# A helical minibinder against a DUF261 protein

A histidine stood on one strand of the target, its ring able both to stack against side chains and to share hydrogen bonds. Around it lay a second histidine, an arginine and several aromatic rings. The target was a DUF261 family protein from Entomospira, possibly a single domain of it.

Target sequence: MIKQNDPNLRTEIQSFGCNFLAHLAMHREDWQAYEVEDIYQRALARDIIDGNCRVQKPQDLLALLGSQLRQIGGVTLLTTPTYWGVAENDARVQFRIARWRQRHTKHQHFTLYNRLGQIYDPFDARIASYSLEPEQLMGYQFYG

Starting binder, 81 residues: MSEDEREYRAFLRFRFEQDLNIGRKFVASIGRPELADDPEVIEEGFEERVEFYRRRRGGPPDFQELTDFFRRFFRRAARRR

Predicted starting complex, target first:
Amino acid sequence: MIKQNDPNLRTEIQSFGCNFLAHLAMHREDWQAYEVEDIYQRALARDIIDGNCRVQKPQDLLALLGSQLRQIGGVTLLTTPTYWGVAENDARVQFRIARWRQRHTKHQHFTLYNRLGQIYDPFDARIASYSLEPEQLMGYQFYG
Amino acid sequence: MSEDEREYRAFLRFRFEQDLNIGRKFVASIGRPELADDPEVIEEGFEERVEFYRRRRGGPPDFQELTDFFRRFFRRAARRR
């Protein structure tokens, strides 16, 4: 899976693109940088993301990708990244994106889960080398 | 150094490494690509990044603020060398 620090990604993605990449990874696992750039530009032109690569309209991003997934509301605090916590026990939920916040700087980070656990971290394993605290869990529901 | 300060700096060093490609693009555009690989320049840049975050009000910088930081820093580094 592509990493956020891939030098072929635009610097906005490298610096702020973790949630954007997590959304892309729900659709496909084998993204190349040139494909990510195409989605980035199309999403930016439609105000789906902003100039800081923040996902403003996650449902529209999924639609742009051709995904059938629908975001369902739900905030669940994770105590560990591998735990499918208190979140909805709805069998239709296939993916969750966890939002983390760095304790001191307030930087946010995003990781992708399925029902078996964490399947994608846009950064490398060094994320465990600094204090991230769980902030919320976002659930996505797939019909079909 | 306190444990909090240690964690703060460790995170900022990780982020500095991830964000440095902004600076690489800039120094290449002014004909000085070697500055982004000079260990002395990099360490100076990291220390300024720590101070930049410390003086901020609100959360982390947005992309424009971060770009302005790297451009100002590397412009100074280029003049000194």
């Amino acid at each position: 899976m592509i990493k956020q620090n891939d030098p072929n990604l635009r610097t906005e993605i490298q610096s702020f693109g973790c949630n954007f990449l997590a959304h892309l990874a729900m659709h496909r696992e084998d993204w190349q940088a040139y494909e990510v750039e195409d989605i980035y530009q199309r999403a930016l032109a439609r105000d789906i993301i902003d100039g800081n690569c923040r996902v403003q309209k996650p449902q529209d991003l999924l639609a742009l990708l051709g995904s059938q997934l629908r975001q369902i509301g739900g905030v669940t605090l994770l105590t560990t990244p591998t735990y499918w916590g208190v979140a909805e026990n709805d069998a239709r939920v296939q993916f969750r994106i966890a939002r983390w916040r760095q304790r001191h700087t307030k930087h946010q980070h995003f990781t992708l889960y399925n029902r078996l656990g964490q399947i994608y971290d846009p950064f490398d394993a060094r994320i465990a080398s600094y204090s991230l605290e769980p902030e919320q869990l976002m659930g996505y529901q797939f019909y079909g | 150094m306190s444990e909090d300060e240690r964690e703060y700096r460790a995170f900022l060093r990780f982020r500095f490494e991830q964000d440095l490609n902004i600076g690489r693009k800039f120094v290449a555009s002014i004909g000085r690509p070697e500055l982004a690989d000079d260990p002395e320049v990099i360490e100076e840049g990291f220390e300024e990044r720590v101070e930049f975050y410390r003086r901020r009000r609100g959360g982390p910088p947005d992309f424009q603020e971060l770009t302005d930081f790297f451009r100002r820093f590397f412009r100074r580094a280029a003049r000194r060398r």

Nothing was tested at the bench, so every structure and every change in binding here was a prediction. Each design was built on the running best and compared with it. All replacements were in the binder.

## Around the target's histidines

Glu7Asp + Phe11Ile + Asp62Gln + Phe63Leu was flagged for a possible large loss of affinity. In the first helix, Glu7 had formed a salt bridge with target Arg103, and Phe11 had rested against Gln102, Thr105, His107 and Tyr130. Shortening the acid and removing two rings left no reliable pose, with no single replacement identifiable as the cause.

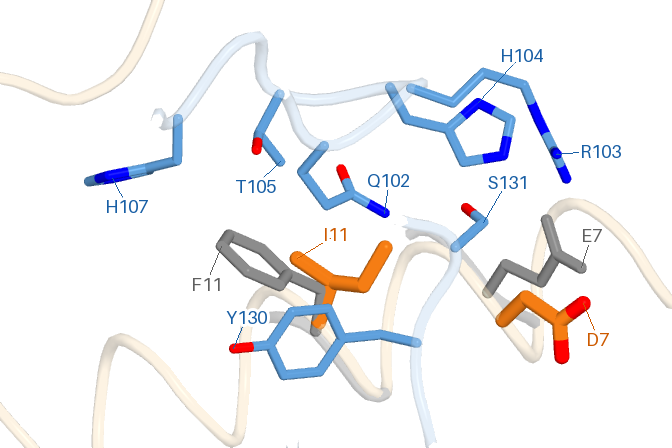
Phe11Ile + Glu7Asp overlaid on the earlier pose near Arg103, His107 and Tyr130, with old side chains gray, new ones orange and target residues blue. Here and below, any dashes link polar atoms that lie close in one sampled model; the description keeps to bonds found in a majority of the models.

Under Asp4Lys + Tyr8Asn + Asp19Leu + Pro61Phe, predicted affinity fell sharply. Asp4 and Tyr8 had leaned on target His104, and Asp19 had hydrogen-bonded to Ser15. Leucine could not make that bond, and lysine may have been unwelcome near Arg103, but the pose was too uncertain to tell.

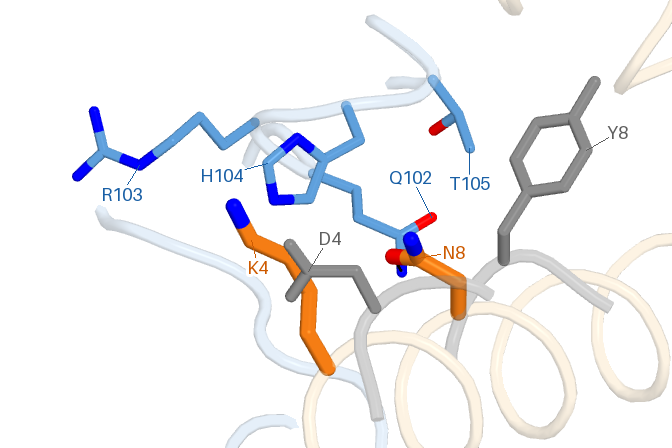
Tyr8Asn + Asp4Lys beside target Arg103, His104 and Thr105.

According to the structural model, Asn21His + Pro60Asp decreased binding. His21 exchanged a hydrogen bond to target Gln14 for one to Ser15. In the loop, Asp60 bonded to target His107 but gave up proline's contact with Lys106, while binder Tyr53 lost hold of His107. Perhaps the aspartate had displaced a better partner.

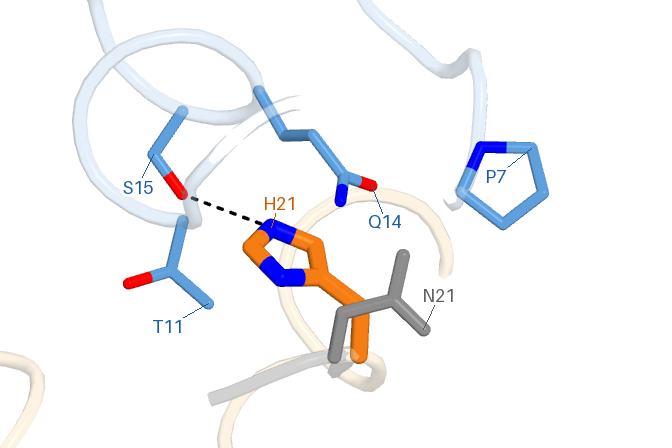
Asn21His beside target Thr11, Gln14 and Ser15.

## The binder's loop and neighboring helices

Asp4Gln + Phe63Ser raised a flag for a possible steep drop in affinity. Phe63, in the fourth helix, had lain against target Thr11, Glu12 and Phe16. A small, polar serine could hardly cover that surface, which may explain why no dependable pose emerged, although Asp4 also lost its charge.

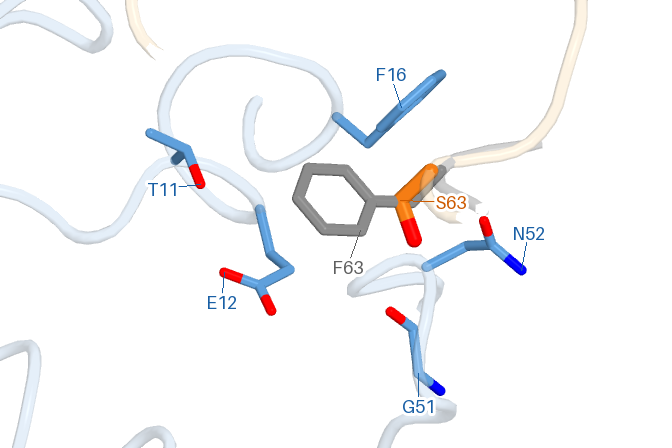
Phe63Ser overlaid on the earlier pose near target Thr11, Glu12 and Phe16.

With Asp19Tyr + Pro60Tyr, expected affinity went far down. Bulky rings replaced the acid bonded to target Ser15 and the compact proline against Lys106 and His107. Crowding was plausible, but the model could not place the binder with confidence.

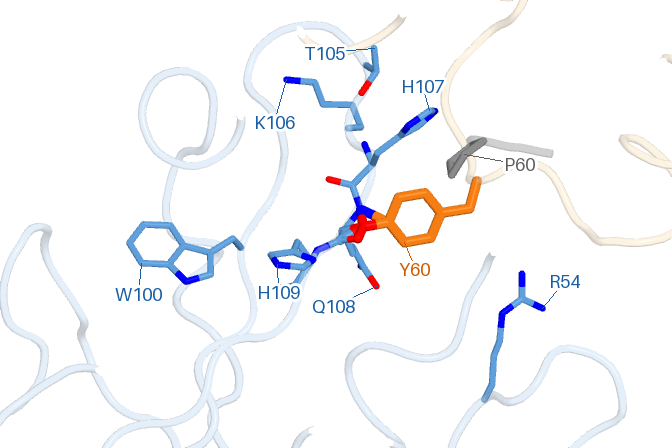
Pro60Tyr near target Lys106 and His107.

The model predicted that Asp19Pro + Tyr53Phe + Asp62Glu + Gln64Glu greatly weakened binding. Positions 62 and 64 had only grazed the target. Likelier causes of the unresolved pose were a proline inside the first helix and removal of the hydroxyl with which Tyr53 could bond to target His107.

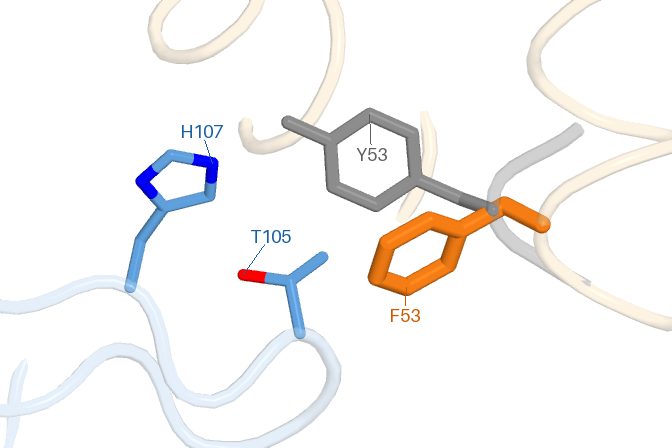
Tyr53Phe overlaid on the earlier pose beside target Thr105 and His107.

The flag on Leu12Thr + Asp62Leu was a possible major loss of affinity. Leu12 had touched target Thr105, while Asp62 merely brushed Phe16, Asn52 and Arg54. Such modest contacts did not explain the lack of a credible pose; the binder's own fold may have suffered.

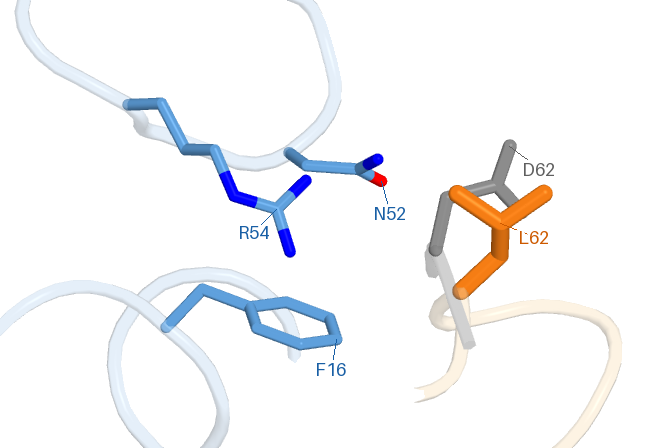
Asp62Leu near target Phe16, Asn52 and Arg54.

Under Asp4Glu + Tyr8Asp + Arg15Met + Leu66Phe, computed affinity dropped steeply. Tyr8 had covered target His104 and Thr105, Arg15 had bonded to the backbone of Ser15, and Leu66 had met Phe16. Methionine lacked arginine's hydrogen-bond donors and aspartate offered little packing surface, but no trustworthy pose showed what mattered.

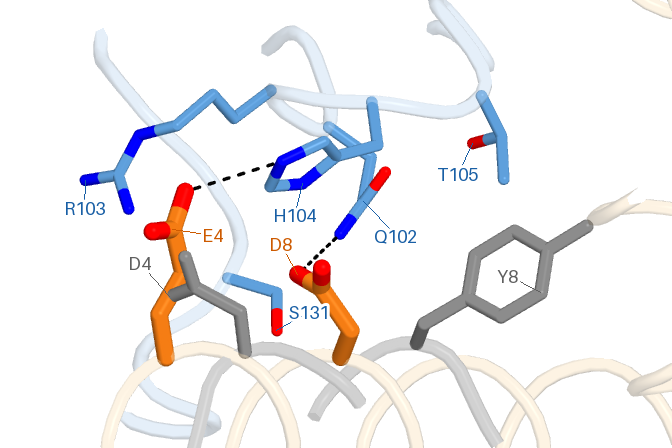
Tyr8Asp + Asp4Glu beside target Arg103, His104 and Thr105.

In the model, Phe14Asn + Glu17Asp + Lys25Phe + Phe63Lys reduced binding severely. Positions 17 and 25 had made no lasting contact, whereas Phe14 had nestled against target Phe123 and Tyr130, and Phe63 against Phe16. Polar groups probably suited those aromatic surfaces poorly, and the binder found no convincing position.

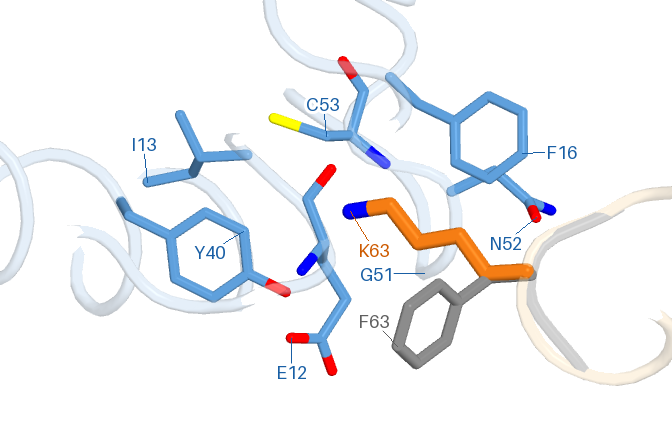
Phe63Lys overlaid on the earlier pose near target Glu12, Phe16 and Asn52.

## Along the binder's first helix

Glu7Met + Glu17Arg was flagged as possibly costing much of the affinity. Methionine could reproduce neither Glu7's salt bridge to target Arg103 nor its hydrogen bonds to His104 and Ser131. That seemed a reasonable explanation for the uncertain pose, though the charge reversal at 17 may have contributed.

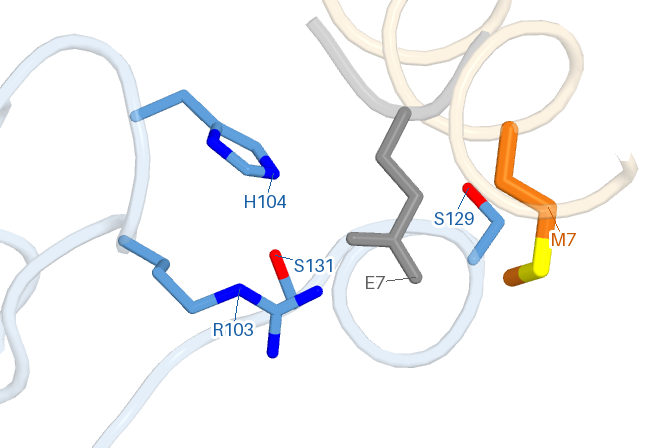
Glu7Met overlaid on the earlier pose near target Arg103, His104 and Ser131.

Under Phe14Tyr + Gln18Asn, predicted affinity went up. Tyr14 kept the packing against target Phe123 and Tyr130, reached Arg126, and hydrogen-bonded to Asp124 and the backbone of Ile127. Asn18 stayed against Phe123 and added a bond to the backbone of target Gln14. Adding polar bonds while keeping the ring probably helped, and both replacements entered the running best.

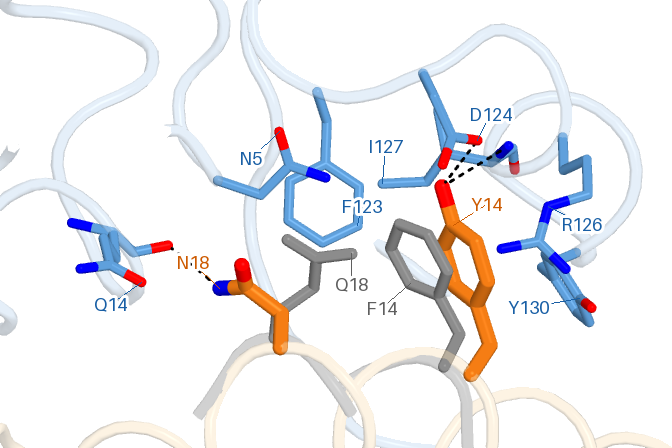
Phe14Tyr + Gln18Asn among target Gln14, Phe123, Asp124, Ile127 and Tyr130.

According to the model, Arg15Leu + Glu17Gln + Arg49Met + Phe63Leu cut binding sharply. In the running best, Arg15 had bonded to target Ser15 and Glu17 had paired with Arg126. Both charges went, along with the ring against target Phe16, and no reliable pose remained to separate the effects.

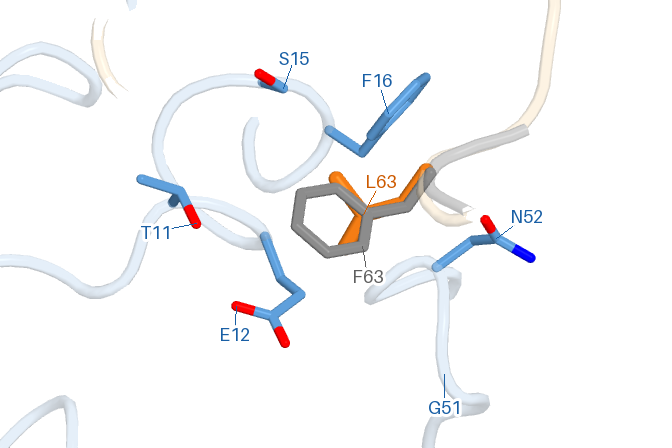
Phe63Leu overlaid on the earlier pose near target Thr11, Glu12 and Phe16.

Tyr8Glu + Asp62Ser drew a flag for a possible large fall in affinity. Glu8 still touched target His104 but no longer Thr105, and Ser62 stayed peripheral. Binder Tyr53 regained contact with Thr105 but lost its hydrogen bond to His107. These small shifts did not fully explain so large a change.

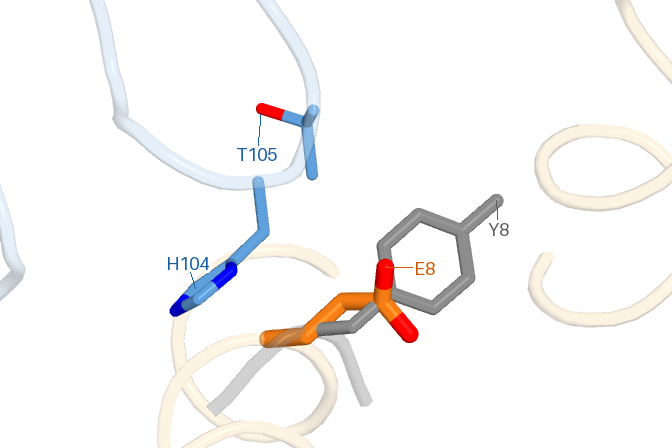
Tyr8Glu beside target His104 and Thr105.

With Tyr14Leu + Asp19Leu + Arg49Tyr + Phe63Met, modelled affinity went down heavily. Leucines could not supply the bonds that Tyr14 had made to target Asp124 and Asp19 to Ser15, and the ring at 63 was gone again. With the pose unresolved, none could be blamed alone.

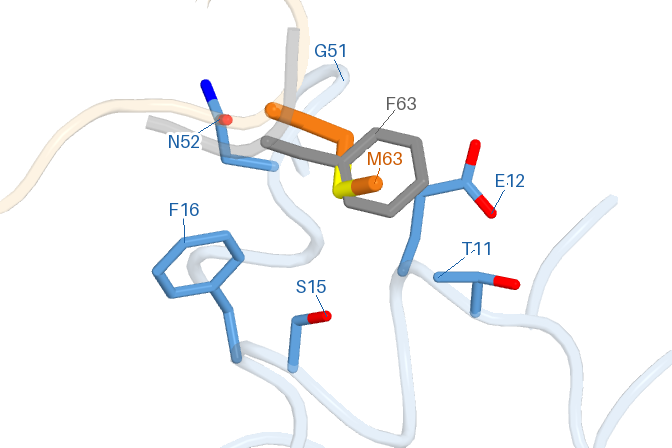
Phe63Met near target Thr11, Glu12 and Phe16.

The structural model had Tyr8Thr + Glu17Lys weakening binding greatly. Threonine, short and ill-suited to helices, replaced the ring on target His104, while lysine put a positive charge where Glu17 had paired with Arg126. Either might have left the binder without a settled pose.

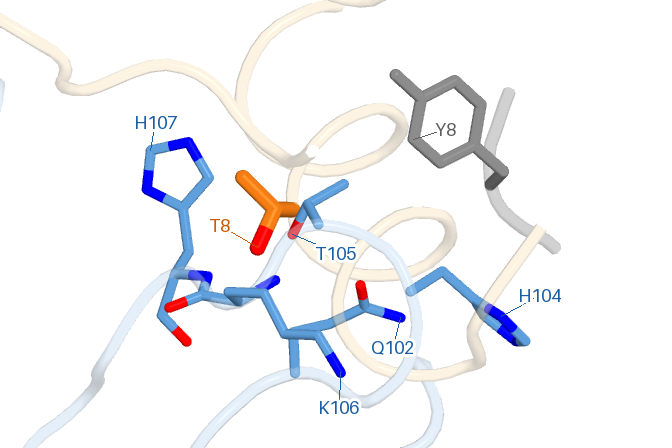
Tyr8Thr overlaid on the earlier pose beside target His104 and Thr105.

Ala10Lys + Phe11Gln + Asn18Ser + Tyr53Glu was flagged for a possible severe loss of affinity. Ala10 had sat against target Tyr130, Asn18 against Phe123, and both Phe11 and Tyr53 against His107. Stripping the rings from around that histidine plausibly undermined the interface, for which no firm pose was found.

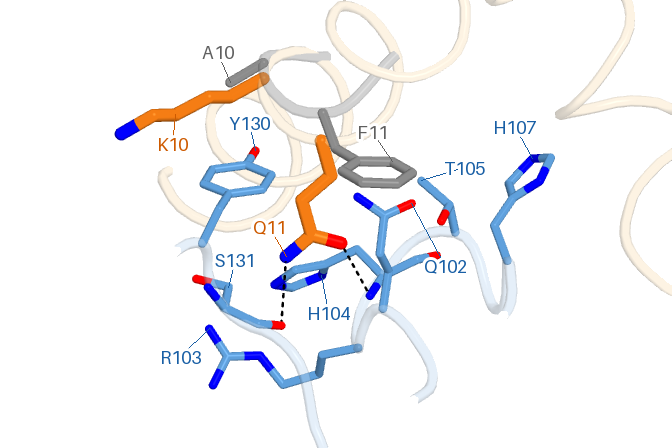
Phe11Gln + Ala10Lys near target Thr105, His107 and Tyr130.

Under Tyr8Met + Tyr14Met + Asn18Leu + Arg57Gly, expected affinity rose. Met8 retained target His104 but not Thr105. Met14 retained Phe123 and Tyr130 without tyrosine's hydrogen bonds, and Leu18 lost its backbone bond but spread across Gln4, Asn5 and Phe123. Gly57 made no steady contact.

Elsewhere, binder Asp4 gained a salt bridge to target Arg103 and a backbone bond to His104, Tyr53 returned to Thr105, and Glu17 let go of Arg126. The new packing and salt bridge may have outweighed the losses, though no replacement was tested alone. All four were carried forward.

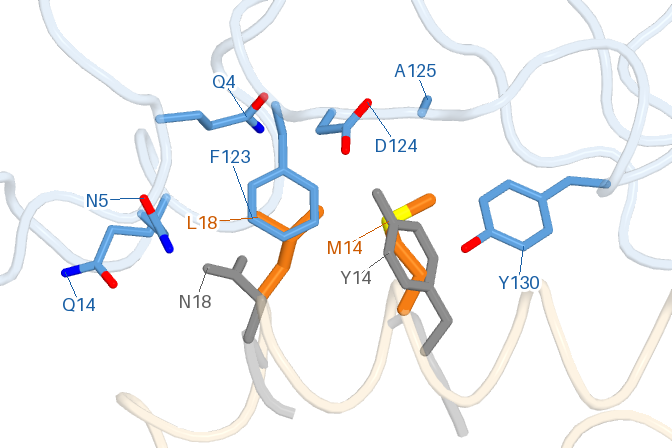
Tyr14Met + Asn18Leu among target Gln4, Asn5, Phe123 and Tyr130.

## What the target asked of a binder

That design was the overall best, with a confidently modelled interface and far better predicted binding than the start. It differed from the start by Tyr8Met + Phe14Met + Gln18Leu + Arg57Gly.

Final binder: MSEDEREMRAFLRMRFELDLNIGRKFVASIGRPELADDPEVIEEGFEERVEFYRRRGGGPPDFQELTDFFRRFFRRAARRR

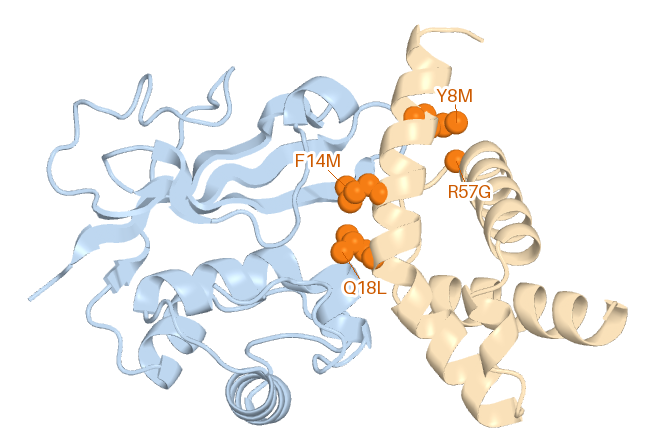
The final complex, with the target pale blue, the binder pale orange and side chains that differ from the start as orange spheres.

The predictions favored keeping the binder's aromatic anchors: Phe11 between target His107 and Tyr130, Tyr53 bonded to His107, and Phe63 with Leu66 against Phe16. They also favored Pro60 beside Lys106, acids at 4 and 7 facing Arg103, and Arg15 and Asp19 bonded to Ser15. Because replacements always came in groups, these preferences were inferences.

There was more freedom at binder positions 8, 14 and 18. Tyrosine or methionine served at 8, against target His104. Around Phe123, the model accepted an aromatic ring or methionine at 14, with leucine or a polar amide at 18.

The predictions argued against short or acidic side chains at 8, losing the rings at 11 and 63, even to other hydrophobic residues, and disturbing the hydrogen bond between binder Tyr53 and target His107.